# Nanobody substitutions against a bacterial BON domain protein

The target was a bacterial BON domain-containing protein, possibly just one domain of it, and the binder was a 120-residue nanobody (VHH). All structures and binding effects here were computed rather than measured, so they may be mistaken.

Target sequence: MAVDDKLINVRVDQIFVRRGVDTTKLNYSTAKGSVTITGFLKGRSKTAEPKSNTDMKQIDYMIRKIPNVKGVVWNLQNWRKDGATWKKIMSAKEQFGEGG

Starting nanobody: QVQLQESGGGLVQPGGSLRLSCAASGLTSEYYRMSWYRQAPGKERELVATTISSTDFIQYADSVKGRFTISRDNAKNTVSLQMNSLKPEDTAVYYCNLRPFLSDGTEHYWGQGTQVTVSS

The two are predicted to dock like this:
């Protein structure tokens, strides 16, 4: 159980790194197959950054396919799942700009 | 507490080579990612190379592909970066980063950095 949860976090990290996501802005925890992802979902570059509902659905699907994953809880500051659709939201950081 | 010890930085001429090394102690998980980042003055820190324990996963920044090679010694929890064909734009402080994978979180640990200077 606990060993499987650690491996799930490894697989989650691989998905994000392969997708070009800046993982230094994310945290993942897994308890008995329930994955929780917190933080900011940002790309290491503008071209790598997830931008669309399709991008987010693909990432969510890939995480849910990891063996022994029972569910995924997203608690991001810059994205929200509204029903079946992902919507990017403006974080406090984005609202105030990043130095002009 | 995870501790990282970096070594191998220095001054080298363009076209030269350096080998960086980073040893981790205090690990409580066999699963971790070790990475090299670099930061030049006035620039954001950027990922250079990364590898995950227990996997064949390796990724490089485009700017270093073919010139830098990351390697891992799992028995010693050590990662190395062989840097060949060095250019002035590789000048930066290089940081070792470790992310252990625990069930309750995935914190990052950073080394103190080692200076690499590529200059005539």
């Amino acid at each position: 159980m606990a060993v499987d949860d650690k491996l799930i976090n490894v697989r989650v990290d691989q998905i994000f790194v392969r997708r070009g996501v800046d993982t230094t802005k994310l945290n993942y925890s897994t308890a008995k197959g329930s994955v929780t992802i917190t933080g900011f979902l940002k790309g290491r570059s503008k071209t790598a950054e997830p931008k669309s509902n399709t991008d987010m659905k693909q990432i969510d699907y890939m995480i849910r396919k990891i063996p022994n994953v029972k569910g995924v809880v997203w608690n991001l500051q810059n994205w929200r799942k509204d029903g079946a659709t992902w919507k990017k939201i403006m974080s406090a950081k984005e609202q105030f700009g990043e130095g002009g | 507490q995870v501790q990282l010890q970096e070594s191998g930085g220095g001054l080298v001429q363009p076209g030269g080579s350096l080998r960086l090394s980073c040893a981790a102690s205090g690990l409580t998980s066999e699963y971790y990612r070790m990475s090299w980042y670099r930061q030049a003055p006035g620039k954001e820190r950027e990922l250079v190379a990364t590898t995950i324990s227990s996997t064949d996963f390796i990724q490089y920044a485009d700017s270093v592909k073919g010139r830098f090679t990351i390697s891992r010694d799992n028995a010693k929890n050590t990662v190395s970066l062989q840097m060949n064909s060095l250019k002035p734009e590789d000048t930066a402080v290089y940081y070792c980063n470790l992310r252990p994978f625990l069930s309750d979180g995935t914190e990052h640990y950073w080394g103190q950095g080692t200076q690499v200077t590529v200059s005539s």

Numbering runs sequentially along each chain, not by an antibody scheme. The site on the target comprised a helical face from Asp5 to Arg18, the helical Thr23 and Thr24, a strand from Leu26 to Thr30, and loop residues Asp4 and Arg44. The nanobody's CDR1 and CDR2 lay mainly against the helical face, while CDR3 reached along the strand. Each design was built from, and compared with, the best one so far, called the incumbent.

## 1. S54V and D104S

Binder Ser54 in CDR2 had no steady contact, and Asp104 in CDR3 only grazed target Ser29. The pair was predicted to be advantageous and became the incumbent.

Val54 now brushed target Val10, while Ser104 kept the light touch on Ser29. A little extra hydrophobic contact or the removal of a charge may have helped, but neither substitution was tested alone.

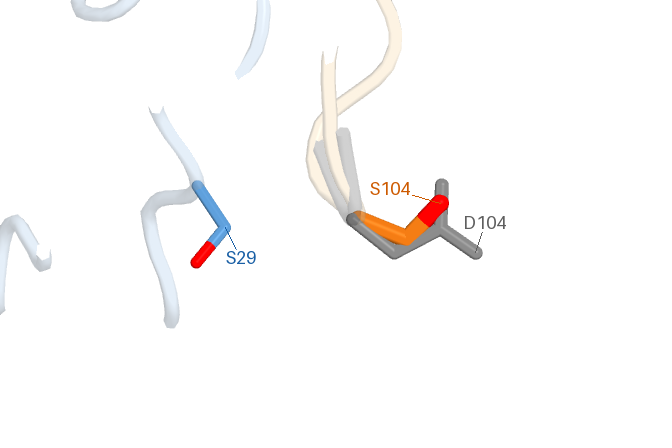
D104S beside target Ser29, with the old side chain gray, the new one orange and target residues blue. Dashes in these pictures mark polar contacts in a single prediction; the text follows the consensus of the predictions, so the two can differ.

## 2. Y31V, R33Q, I52P and F57M

In CDR1, Tyr31 hydrogen-bonded to target Asp4 and rested on Lys6 and Val10, while Arg33 formed a salt bridge with Asp13. In CDR2, Ile52 met target Val10, and Phe57 covered Gln14, Val17 and Arg18. This design came out far behind in the prediction.

It could not be placed reliably on the target. Losing aromatic rings and a positive charge together probably stripped away too much of its grip on the helix.

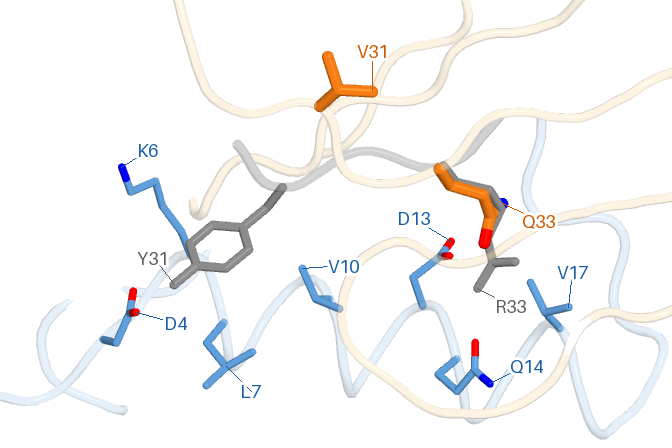
Y31V and R33Q, laid onto the incumbent's pose, near target Asp4, Lys6, Val10 and Asp13.

## 3. Y31E, I52F, R99Q and S104L

Tyr31 and Ile52 lay against the target helix, and Ser104 skimmed the strand. CDR3's Arg99 paired with target Asp13 and hydrogen-bonded to Tyr28 and the backbone of Thr23 and Leu26. The combination was predicted to be damaging.

Glu31 gained a salt bridge with target Lys6, Phe52 spread over Val10, Asp13 and Gln14, and Leu104 stayed peripheral. Gln99 kept only a hydrogen bond to Asp13. The gains apparently could not repay the loss of arginine's network and tyrosine's packing.

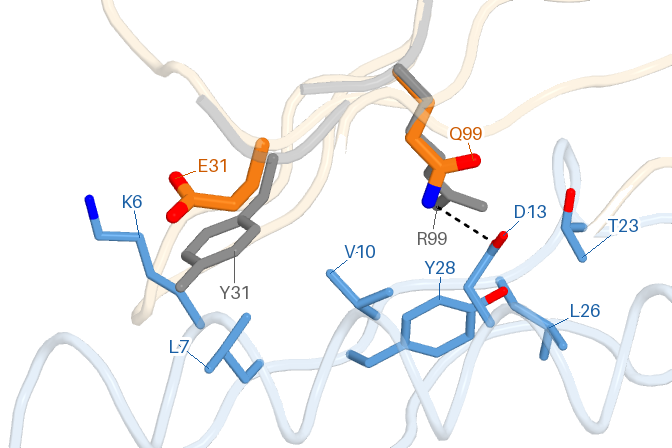
R99Q and Y31E with target Lys6, Asp13, Thr23, Leu26 and Tyr28.

## 4. P100A and L102Y

Within CDR3, Pro100 had no lasting contact, and Leu102 hydrogen-bonded to target Asn9 through its backbone. The substitutions were predicted to be tolerated, roughly level with the incumbent, which stayed.

Ala100 still made no steady contact, and Tyr102 kept the Asn9 bond, as expected for an interaction that needs no particular side chain.

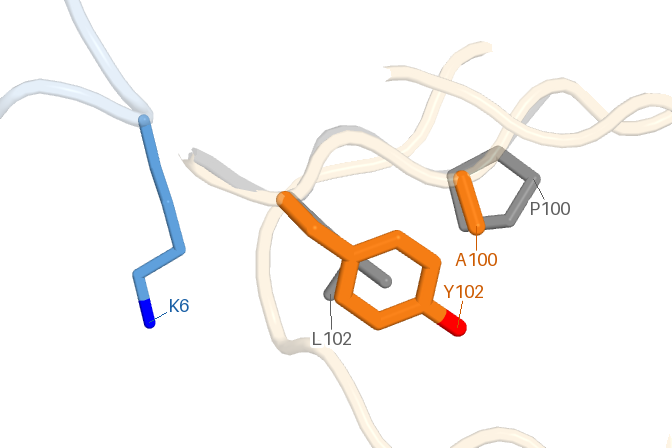
L102Y and P100A, with target Lys6.

## 5. R33P, F57L, L102I and S103I

Arg33 and Phe57 held the target helix around Asp13 and Val17. Leu102 bonded to target Asn9, and Ser103 paired backbone to backbone with Thr30. The set was predicted to be severely damaging.

No dependable binding geometry emerged. Proline cannot replace a salt bridge, and adjacent β-branched isoleucines might have distorted CDR3, though the blame could not be apportioned.

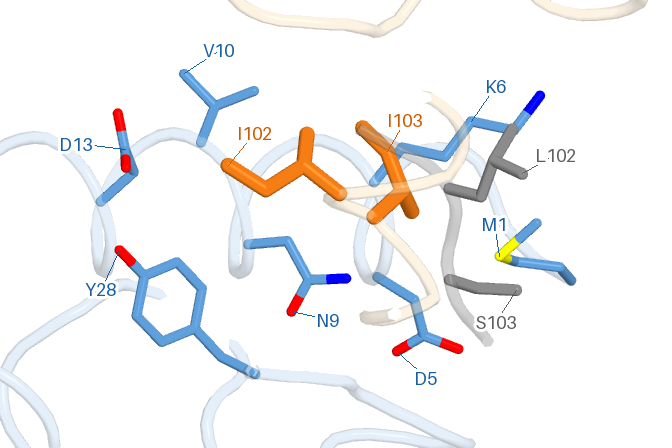
S103I and L102I near target Asp5, Lys6, Asn9 and Tyr28.

## 6. Y31G and T106I

Tyr31 covered the start of the target helix. Thr106 in CDR3 hydrogen-bonded to target Asn27 and the Tyr28 backbone, and also leaned on Tyr28. The prediction put this design far behind.

Its position on the target was uncertain. Glycine removes the ring entirely and isoleucine lacks threonine's hydroxyl, so the hold on helix and strand may have loosened at once.

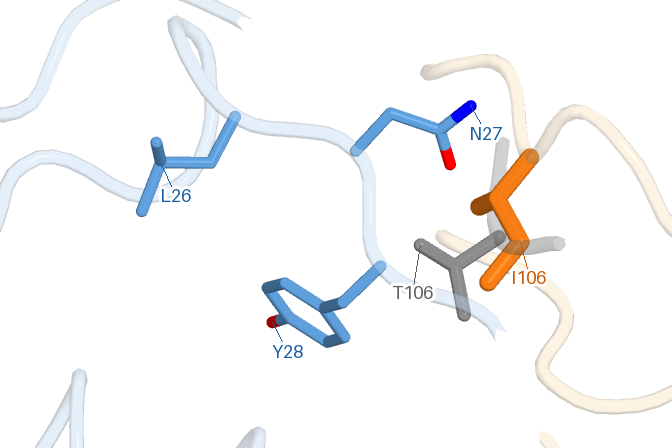
T106I beside target Leu26, Asn27 and Tyr28.

## 7. L102Y

This design changed only Leu102, whose steady contact was the backbone bond to target Asn9. It came out behind in the prediction.

Tyr102 preserved that bond. Elsewhere, binder Thr106 lost its bond to the target's Tyr28 backbone, while Tyr31 and Ile52 gained packing. These mixed shifts did not clearly explain the decline, but comparison with design 4 suggested that Ala100 had offset a cost there.

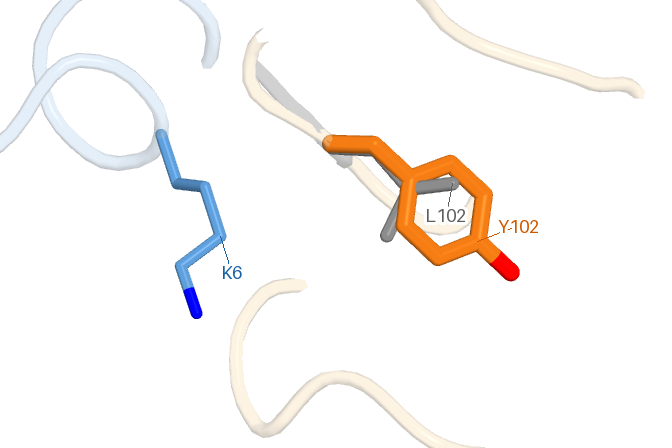
L102Y with target Lys6.

## 8. E30D, V54T, R99V and S104D

Binder Glu30 in CDR1 had no steady contact, while Val54 and Ser104 lightly touched target Val10 and Ser29, respectively. Arg99 linked target Asp13 to Thr23, Leu26 and Tyr28. Together, the substitutions were predicted to be very damaging.

Asp30, Thr54 and Val99 made no persistent contacts, and Asp104 merely grazed the strand. Position 99 was the likeliest culprit, since valine has neither the reach nor the polar groups to replace arginine.

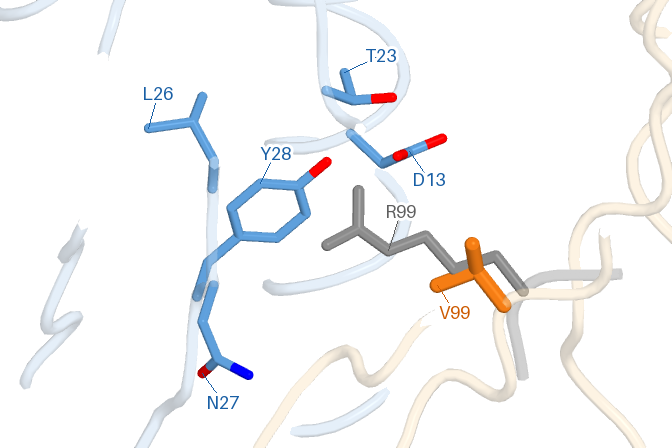
R99V with target Asp13, Thr23, Leu26 and Tyr28.

## 9. Y31I, R99I, F101W and H108Y

Tyr31 sat on the target helix, and Arg99 tied helix to strand. In CDR3, Phe101 nestled against target Asn9, Val10 and Asp13, while His108 met Thr24 and bonded to the Thr23 backbone. This design fell far behind in the prediction.

Modelling found no convincing complex. Isoleucine could supply none of Arg99's side-chain bonds, and tryptophan may have crowded the space that phenylalanine filled.

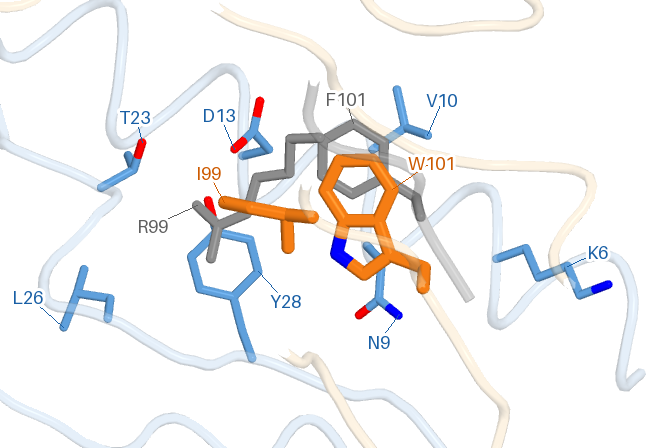
F101W and R99I near target Asn9, Val10, Asp13 and Tyr28.

## 10. Y31D, T50W, S103T and T106S

Tyr31 contacted target Asp4, Lys6 and Val10, and CDR2's Thr50 just reached Val17. Ser103 and Thr106 bonded along the target strand. The predicted effect was strongly damaging.

No trustworthy placement was obtained. The serine and threonine swaps were chemically mild, so suspicion fell more on putting an aspartate near target Asp4 and a bulky tryptophan near Val17.

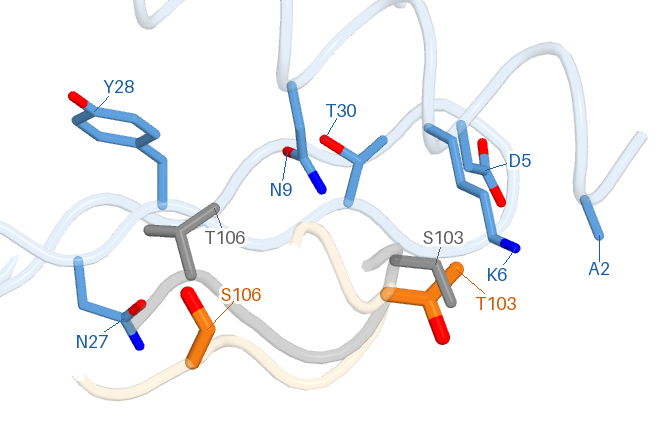
S103T and T106S near target Asn9, Asn27, Tyr28 and Thr30.

## 11. S29T, D56G, L102Y and H108D

Binder Ser29 in CDR1 and Asp56 in CDR2 had no steady contacts. Leu102 bonded to target Asn9, and His108 engaged Thr23 and Thr24. The design came out ahead in the prediction, and all four substitutions were carried forward.

Thr29 brushed target Lys6, Gly56 made no steady contact, Tyr102 kept the Asn9 bond, and Asp108 only skimmed Thr24. Binder Tyr31, Arg33 and Ile52 gained contacts, while Arg99 and Thr106 lost some. The contacts offered no clear explanation. Since L102Y alone had been damaging, the benefit presumably came from the other substitutions or from the combination.

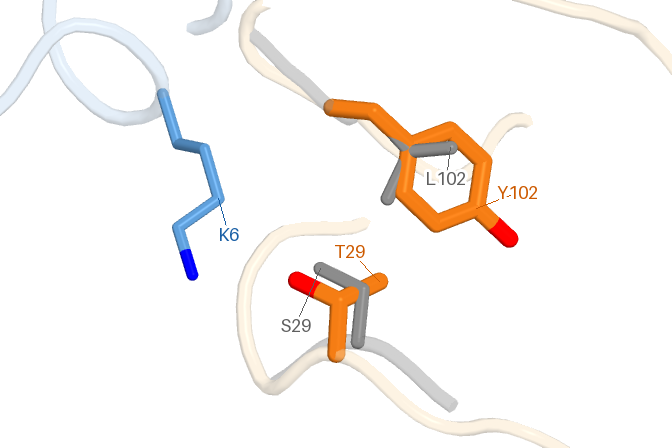
L102Y and S29T with target Lys6.

## 12. Y31F, R33M, F101V and S103R

Tyr31 hydrogen-bonded to target Asp4, and Arg33 bonded to Asp13 and Thr23. Phe101 touched target Asn9, Val10, Asp13 and Tyr28, while Ser103 paired with the Thr30 backbone. These substitutions were predicted to be highly damaging.

Phe31 still lay on the helix but lost Asp4. Met33 touched target Asp13 and Val17 without a salt bridge, Val101 reached only Asn9 and Val10, and Arg103 lost the backbone pairing. Nonpolar contact seemed a poor replacement for the specific polar bonds.

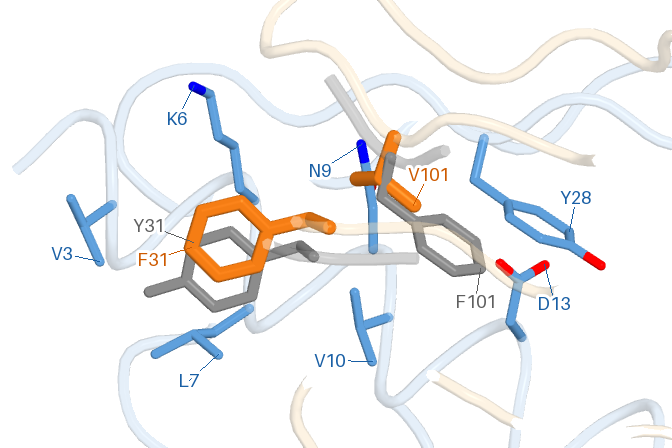
F101V and Y31F near target Lys6, Leu7, Val10, Asp13 and Tyr28.

## 13. P100A

Pro100 had no steady target contact, although it lay between the heavily engaged Arg99 and Phe101. Its substitution was predicted to be advantageous, giving a new incumbent.

Ala100 also stayed clear of the target, but binder Thr106 regained a hydrogen bond to target Asn27. Removing proline's backbone constraint may have let CDR3 settle better. That fitted designs 4 and 7, where alanine also looked preferable alongside Tyr102.

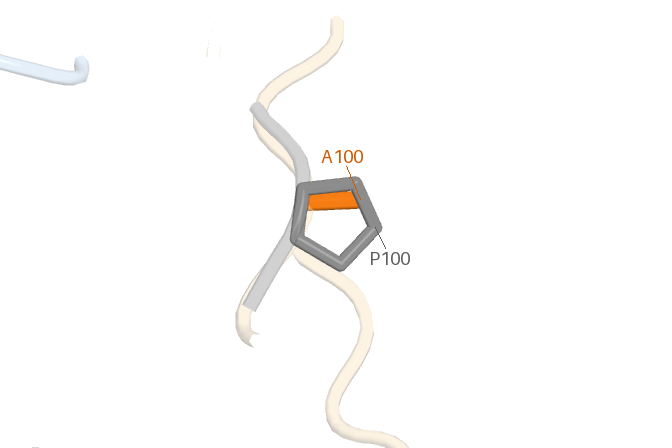
P100A, with no target residue close enough to be drawn.

## 14. R33Q, F57H, R99V and F101V

Arg33 and Arg99 each formed a salt bridge with target Asp13. Phe57 lay over target Gln14, Val17 and Arg18, and Phe101 spanned the helix and Tyr28. In the prediction, this design trailed by a wide margin.

Its binding mode was unresolved. Leaving Asp13 without its charged partners while shrinking the flanking hydrophobic side chains probably dismantled the center of the interface.

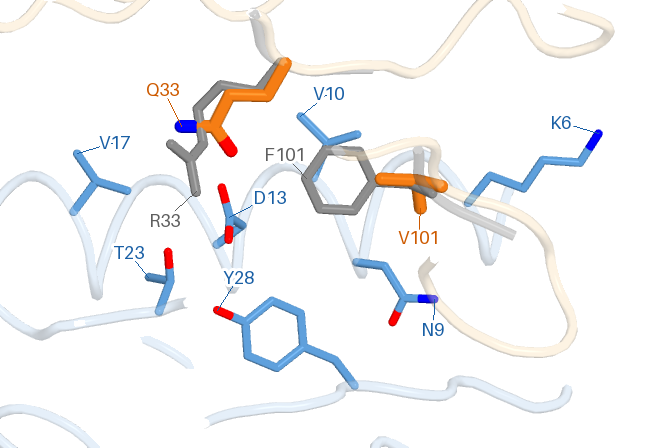
F101V and R33Q, laid onto the incumbent's pose, near target Val10, Asp13, Val17 and Tyr28.

## 15. R33W, T50S, R99P and S104T

Arg33 and Arg99 converged on target Asp13 and Thr23, while Thr50 and Ser104 made glancing contact with target Val17 and Ser29, respectively. The result was predicted to be severely damaging.

The nanobody adopted a different pose. Trp33 lay against target Ile15, Arg18, Arg19 and Met62, Pro99 touched Arg18, and Ser50 and Thr104 had no steady partners. The move suggested that the arginines had helped fix the original orientation.

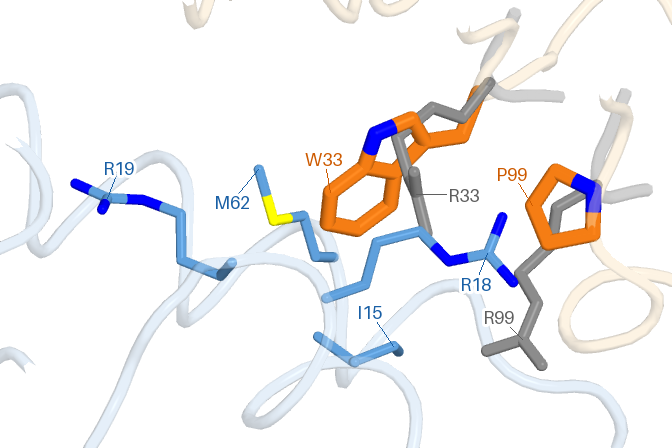
R33W and R99P near target Ile15, Arg18, Arg19 and Met62, with the earlier binder laid onto this design's pose.

## 16. G105S

Gly105 in CDR3 lightly touched target Asn27, Tyr28 and Ser29. Serine was predicted to be tolerated, with no real change, and the incumbent was kept.

Ser105 brushed target Asn9, Asn27 and Tyr28. Binder Ser103 gained a backbone bond to Asn9 while Thr106 lost a bond to Asn27, plausibly an even trade.

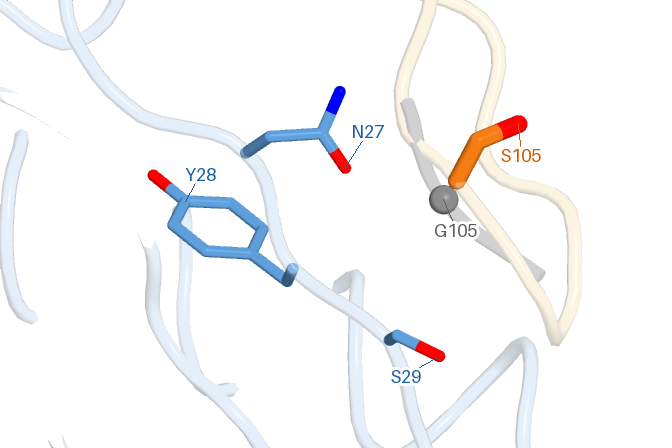
G105S beside target Asn27, Tyr28 and Ser29.

## The resulting nanobody and what the target wants

Design 13 was the best overall, carrying S29T, S54V, D56G, P100A, L102Y, D104S and H108D. It came out far ahead of the starting nanobody in the prediction, with a confidently modelled interface.

Final sequence: QVQLQESGGGLVQPGGSLRLSCAASGLTTEYYRMSWYRQAPGKERELVATTISVTGFIQYADSVKGRFTISRDNAKNTVSLQMNSLKPEDTAVYYCNLRAFYSSGTEDYWGQGTQVTVSS

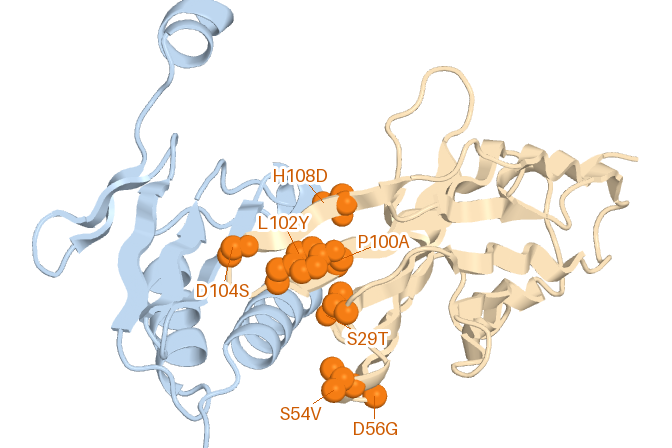
The final complex, with the target pale blue, the binder pale orange and the side chains that differ from the start as orange spheres.

The predictions favored long, positively charged arginines at binder positions 33 and 99, pairing with target Asp13 and hydrogen-bonding to the Thr23 region. Around them, the helix was best served by Tyr31, with its ring on Lys6, Leu7 and Val10 and a bond to Asp4, and by hydrophobic Ile52, Phe57 and Phe101. Binder Leu47 and Gln59, never varied, met target Arg44. Along the strand, the favored arrangement had small, polar Ser103 and Thr106 bonding to target Thr30 and Asn27. These positions were changed only in groups, so their individual importance remained an inference.

The predicted gains came from peripheral positions and from replacing the CDR3 proline with alanine, and Tyr102 was worth keeping only in context. The predictions argued against neutralizing the arginines, trimming the aromatic side chains or disrupting CDR3's bonds to the strand, even in exchange for new contacts elsewhere.